# Swapping residues in a minibinder against a DUF6898 protein

The target was a DUF6898 domain-containing protein from Hyphomicrobiales.

Target sequence: MTDRGGGRNTVYFEFTVIGAQVRVAAIDAASGVEVSIVGAVGVPRHDLERVALRKLMKRLEKDP

Starting binder sequence: SNDGYYEFEVDAYIKPLSNGEYRVNLIVVIETDEDKVFAATKIVKSKKKAEKIVNALKKHKISNKKLNKLYKKSKGDLKRLAEIVLEYVISLAQ

However plausible, the structures and binding effects described here were all predicted, not measured.

## 1. F38A, A39S and L78I

The F38A/A39S/L78I mutant was built from the starting design and was predicted to be the stronger binder. On the binder's third strand, A38 gave up the phenylalanine's packing against target A40, while S39 settled against target V43, which alanine had only grazed. Binder I78, in the third helix, just reached target A40. No single swap could be credited, and all three entered the template, the best design so far.

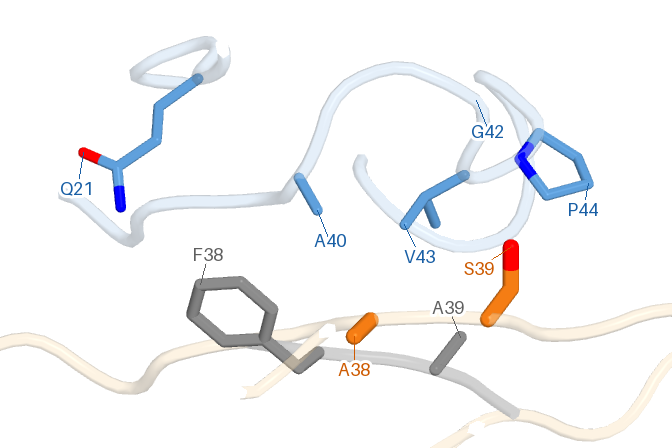
F38A and A39S near target A40, G42 and V43, with old side chains in gray, new ones in orange and target residues in blue. Only one of the repeated predictions is pictured each time, with dashes for its possible hydrogen bonds; a bond that most other predictions lack is treated as absent in the text.

## 2. Y13Q and D35A

The Y13Q/D35A mutant was a weaker predicted binder than the template. Y13, on the binder's first strand, had hydrogen-bonded to target D47 and packed against it, whereas glutamine only skimmed that helix. On the third strand, A35 kept the backbone hydrogen bond to target V38 but lost the aspartate's salt bridge to target K55. Either loss could have mattered.

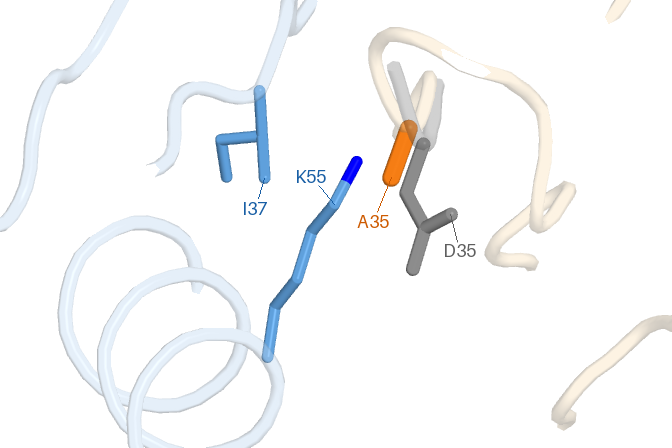
D35A beside target I37 and K55.

## 3. Y13L, A38E and K79R

Y13L, A38E and K79R yielded a binder expected to grip the target less firmly than the template did. It could not be placed reliably, so its contacts were unknown. Leucine lacked the hydroxyl that binder Y13 had offered target D47, a plausible cost, while binder A38 and K79 had only brushed target A40.

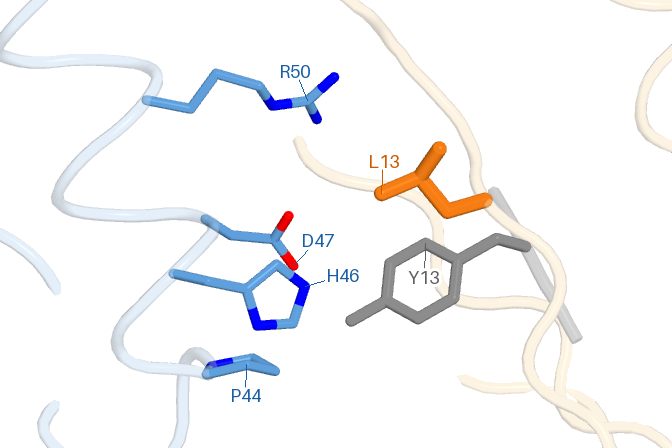
Y13L with target H46, D47 and R50.

## 4. D33M

Had D33M been adopted, the target would have been held about as tightly, according to the prediction. This binder loop residue bonded to target K55 through its backbone before and after the swap, which may explain why its charge was dispensable. Binder S39 lost its packing on target V43, and the template stayed unchanged.

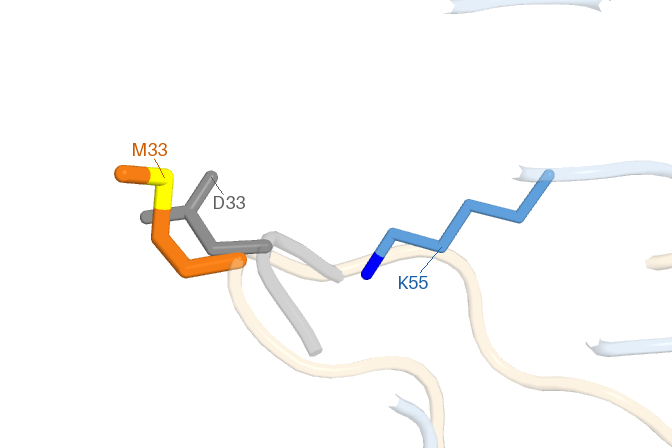
D33M beside target K55.

## 5. D33E and K36M

The model estimated that D33E with K36M boosted binding. The contacts did not explain why: binder E33 traded a backbone hydrogen bond with target K55 for a glancing contact, and M36, on the third strand, grazed target V38 just as lysine had. Both swaps joined the template.

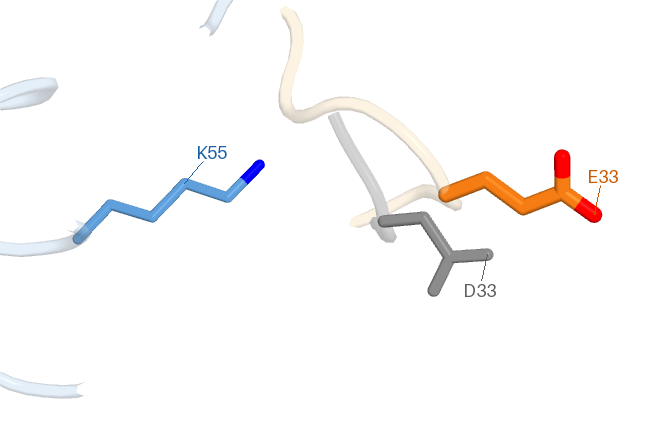
D33E beside target K55.

## 6. M36S and K72R

Built from the new template, the M36S/K72R mutant came out as the weaker predicted binder. Binder position 36 still only brushed target V38, and position 72, in the second helix, made no lasting target contact either way. Methionine may have supported the binder's own strand better than serine, but the interface offered no explanation.

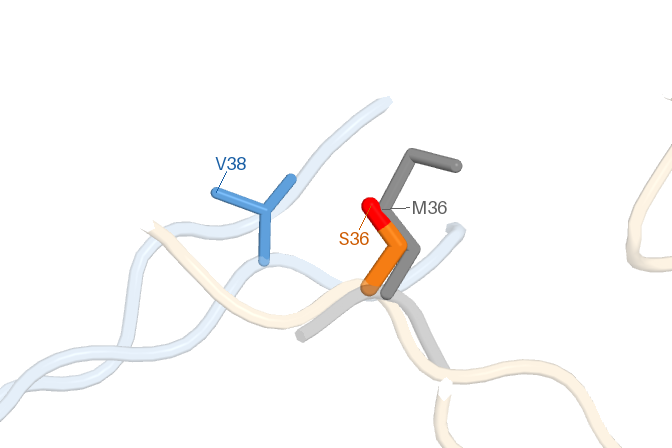
M36S beside target V38.

## 7. Y13F, E34L and M36Q

The Y13F/E34L/M36Q mutant was modelled as a far weaker binder than the template, and no dependable complex emerged. In the template, binder loop residue E34 had formed a salt bridge with target R23 and a hydrogen bond with target S36. Leucine's side chain could supply neither, and phenylalanine lacked a hydroxyl for target D47. These were likely costs, though M36Q may have contributed too.

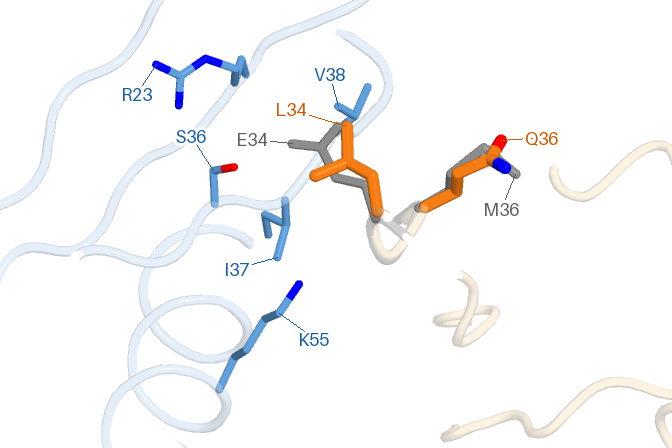
E34L and M36Q with target R23, S36 and V38.

## 8. Y13H and E34W

Y13H and E34W gave a binder with a looser computed grip than the template's. Histidine preserved the hydrogen bond and packing with target D47, and binder N25 gained a hydrogen bond to the same residue. Tryptophan, however, lost the glutamate's links to target R23 and S36, making E34W the likelier cause.

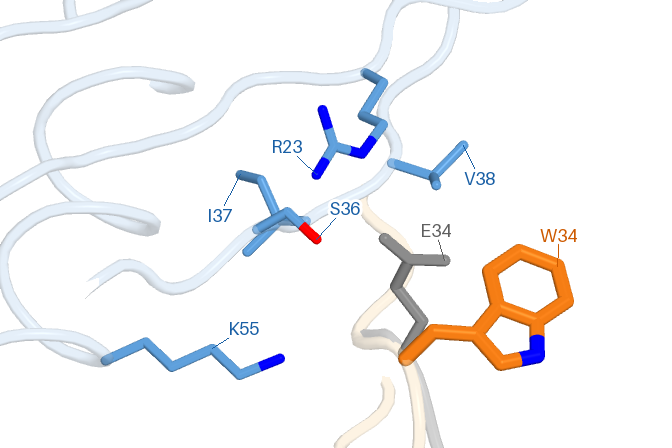
E34W with target R23, S36, V38 and K55.

## 9. Y13Q and E33Y

With Y13Q and E33Y in place, the target was predicted to be held more weakly. Binder Q13 left target D47 to bond with and lie against target R50, while binder N25 picked up a hydrogen bond to D47. In the binder's loop, Y33 lost even the light contact with target K55. The new bonds apparently did not make up for what was removed.

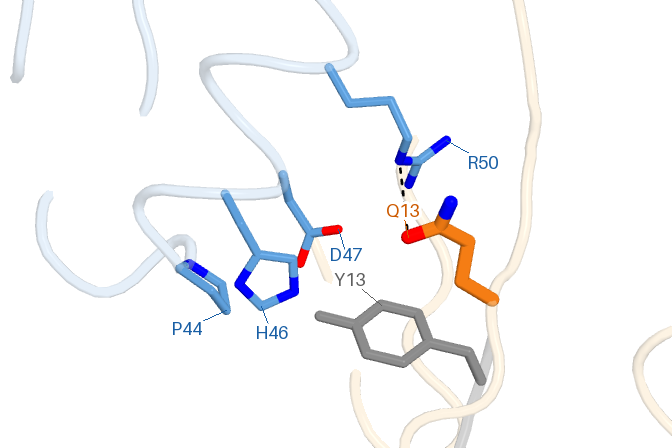
Y13Q with target H46, D47 and R50.

## 10. E34S, D35N and M36I

The model estimated that E34S, D35N and M36I greatly diminished binding. Binder S34 and N35 both made backbone hydrogen bonds with target V38, I36 still grazed it, and Y13 gained packing on target R50. Yet position 34 no longer reached target R23 or S36. Strand pairing seemed insufficient once neighbouring acidic groups were removed beside this positively charged surface.

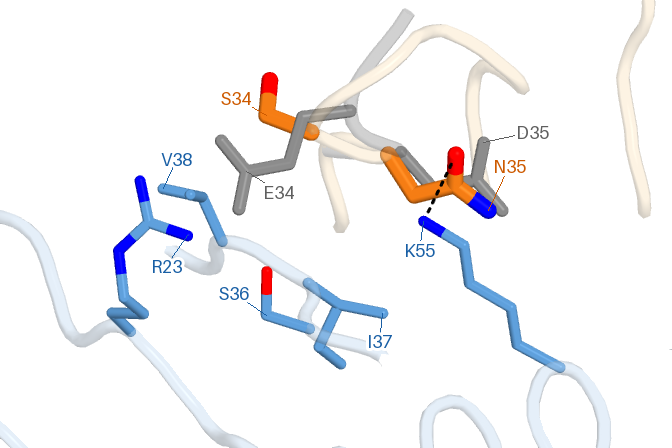
E34S and D35N with target R23, S36, V38 and K55.

## 11. S91K

The S91K mutant, made from the same template, was predicted to be neither stronger nor weaker. Neither serine nor lysine engaged the target from this site in the binder's third helix. Binder V37 gained packing on target V43 without evident benefit, and the swap was not kept.

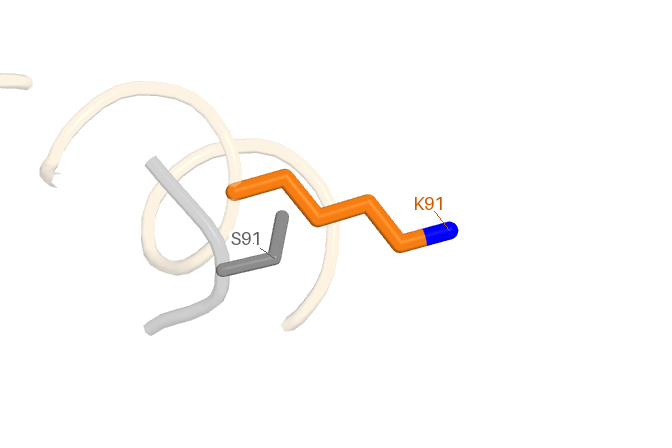
S91K, with no target residue close enough to be drawn.

## 12. Y13V and V37L

The Y13V/V37L mutant was a much weaker predicted binder than the template and had no trustworthy placement. On the third strand, binder V37 had paired its backbone with target V38 and A40 while nestling against target L48 and V51. Leucine, longer and less inclined to form strands, may have fitted poorly, but the tyrosine that bonded to target D47 was also gone.

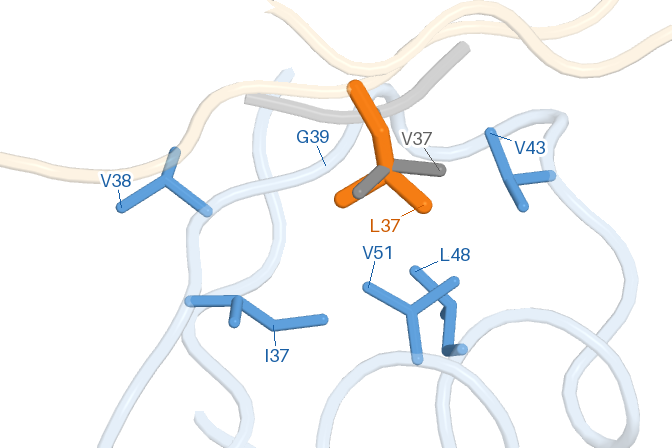
V37L among target I37, V43, L48 and V51.

## 13. D11A, Y13F and S39T

D11A, Y13F and S39T produced a binder expected to grip far less firmly than the template, and its bound arrangement was uncertain. Binder D11, on the first strand, had only skimmed target R50. Losing the hydroxyl that bonded to target D47, or adding a methyl group beside target V43, could have hurt, but the effects could not be separated.

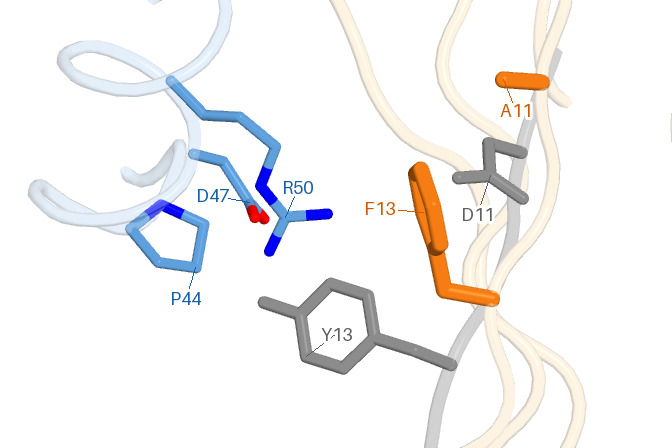
Y13F and D11A with target P44, D47 and R50.

## 14. E34H, V37I and S39F

Adopting E34H, V37I and S39F would have greatly loosened the predicted hold on the target. With no reliable complex, only the old contacts offered clues. Histidine removed the negative charge facing target R23, while the larger side chains at binder positions 37 and 39 may have crowded target L48, V51 and V43.

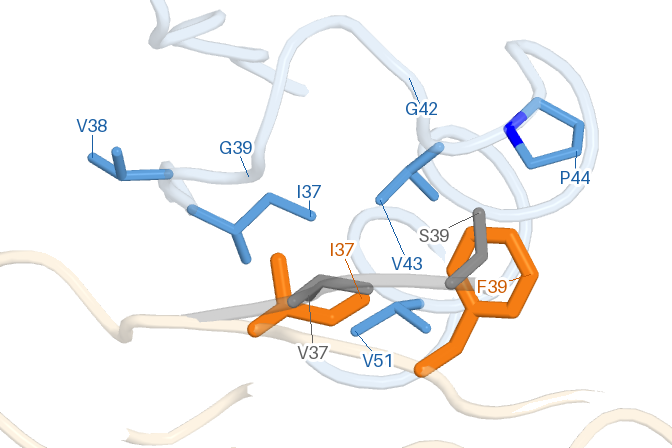
V37I and S39F with target I37, V43 and V51.

## 15. D11A, E34D and M36T

By the model's estimate, D11A, E34D and M36T sharply reduced binding. Binder A11 lost a faint contact with target R50, and T36 still brushed target V38. The clearest change was at binder D34, which kept the charge but lost the bonds to target R23 and S36. Aspartate is one carbon shorter than glutamate, so reach probably mattered as well as charge.

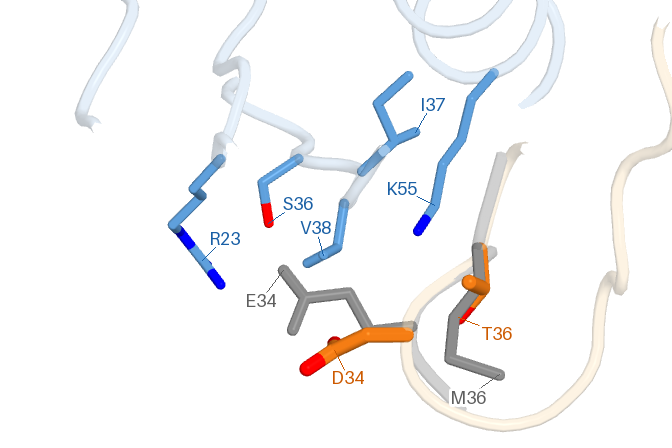
E34D and M36T with target R23, S36 and V38.

## 16. I14V and T32G

The I14V/T32G mutant was built from the template and emerged as the stronger predicted binder. In the binder's loop, G32 made a backbone hydrogen bond to target K55 where threonine had made no stable contact, perhaps because glycine allows backbone angles that threonine resists. Binder V37 also gained packing on target V43. Position 14, on the binder's first strand, stayed out of contact but may have acted indirectly. Both swaps were carried forward.

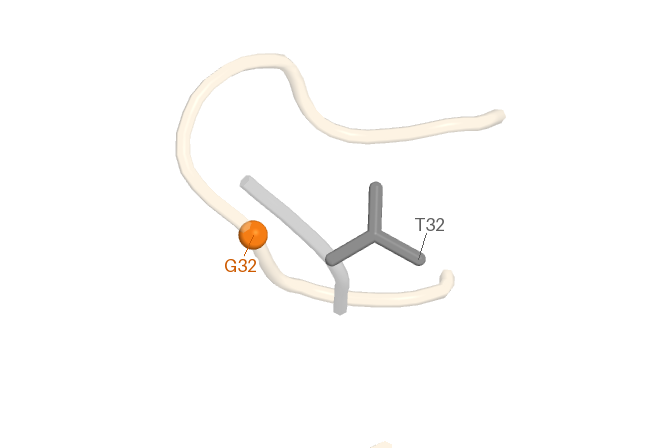
T32G, with no target residue near enough to be drawn.

## 17. G32D and E34W

The G32D/E34W mutant was computed to bind far more weakly than the template. Both binder loop positions disengaged: D32 lost the backbone bond to target K55, and W34 lost the contacts with target R23, S36 and V38. Binder V37 also stopped packing against target V43, suggesting that the disturbance spread along the strand.

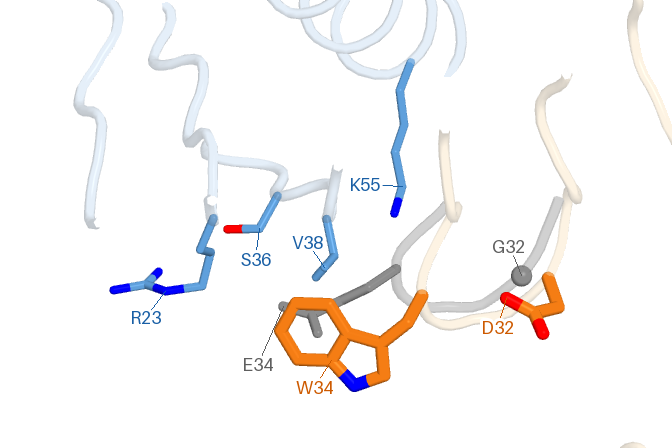
E34W and G32D with target R23, S36, V38 and K55.

## 18. N25V

N25V yielded a binder predicted to grip the target more firmly than the template did. On the binder's second strand, asparagine had grazed target P44, and valine merely grazed target D47. Elsewhere, binder S39 gained a hydrogen bond to the backbone of target G42. Valine favors strands, so it may have helped indirectly by steadying the sheet. The swap was kept.

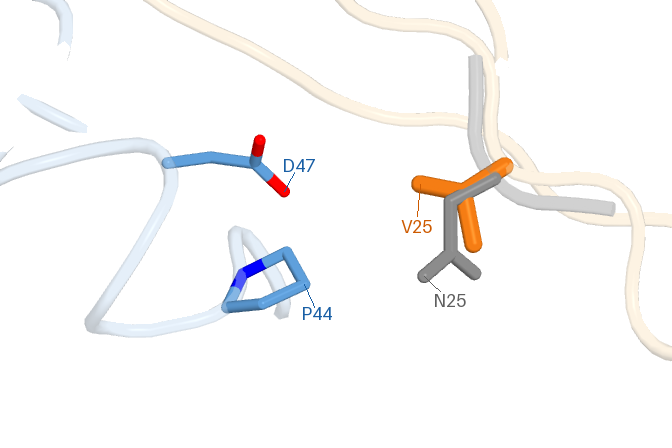
N25V with target P44 and D47.

## What this target wants from a binder

The best design carried I14V, N25V, T32G, D33E, K36M, F38A, A39S and L78I. Its predicted binding was far better than the starting design's, and its interface was modelled with confidence.

Final binder sequence: SNDGYYEFEVDAYVKPLSNGEYRVVLIVVIEGEEDMVASATKIVKSKKKAEKIVNALKKHKISNKKLNKLYKKSKGDIKRLAEIVLEYVISLAQ

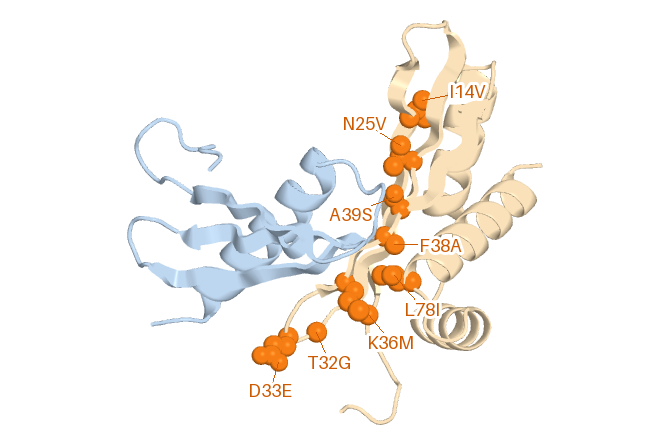
The whole final complex, with the target in pale blue, the binder in pale orange and side chains that differ from the start as orange spheres.

The predictions favored a binder strand paired with the target's own, through the backbones of binder D35 and V37 and target V38 and A40. Along it, they favored valine at 37 against target V43, L48 and V51, and a small, polar serine at 39 beside target G42 and V43.

Acidic binder side chains matched the target's positive charges. E34 reached target R23 and also bonded to target S36, D35 met target K55, E9 met target R54 and K58, and D11 met target R50. Binder Y13 supplied a ring and a hydrogen-bonding group at target H46 and D47, while the hydrophobic I27 and V29 rested on target D47 and V51. Binder E9, I27 and V29 were never varied, so their roles were inferred from contacts alone.

The predicted gains came around this core, from valine at binder position 25 and from combinations that included glycine at 32, methionine at 36 or serine at 39. The predictions argued against replacing binder Y13 or E34, even with close relatives, and against neutralizing D35, giving up M36, or enlarging V37 or S39, although each of those changes was tested only alongside other swaps.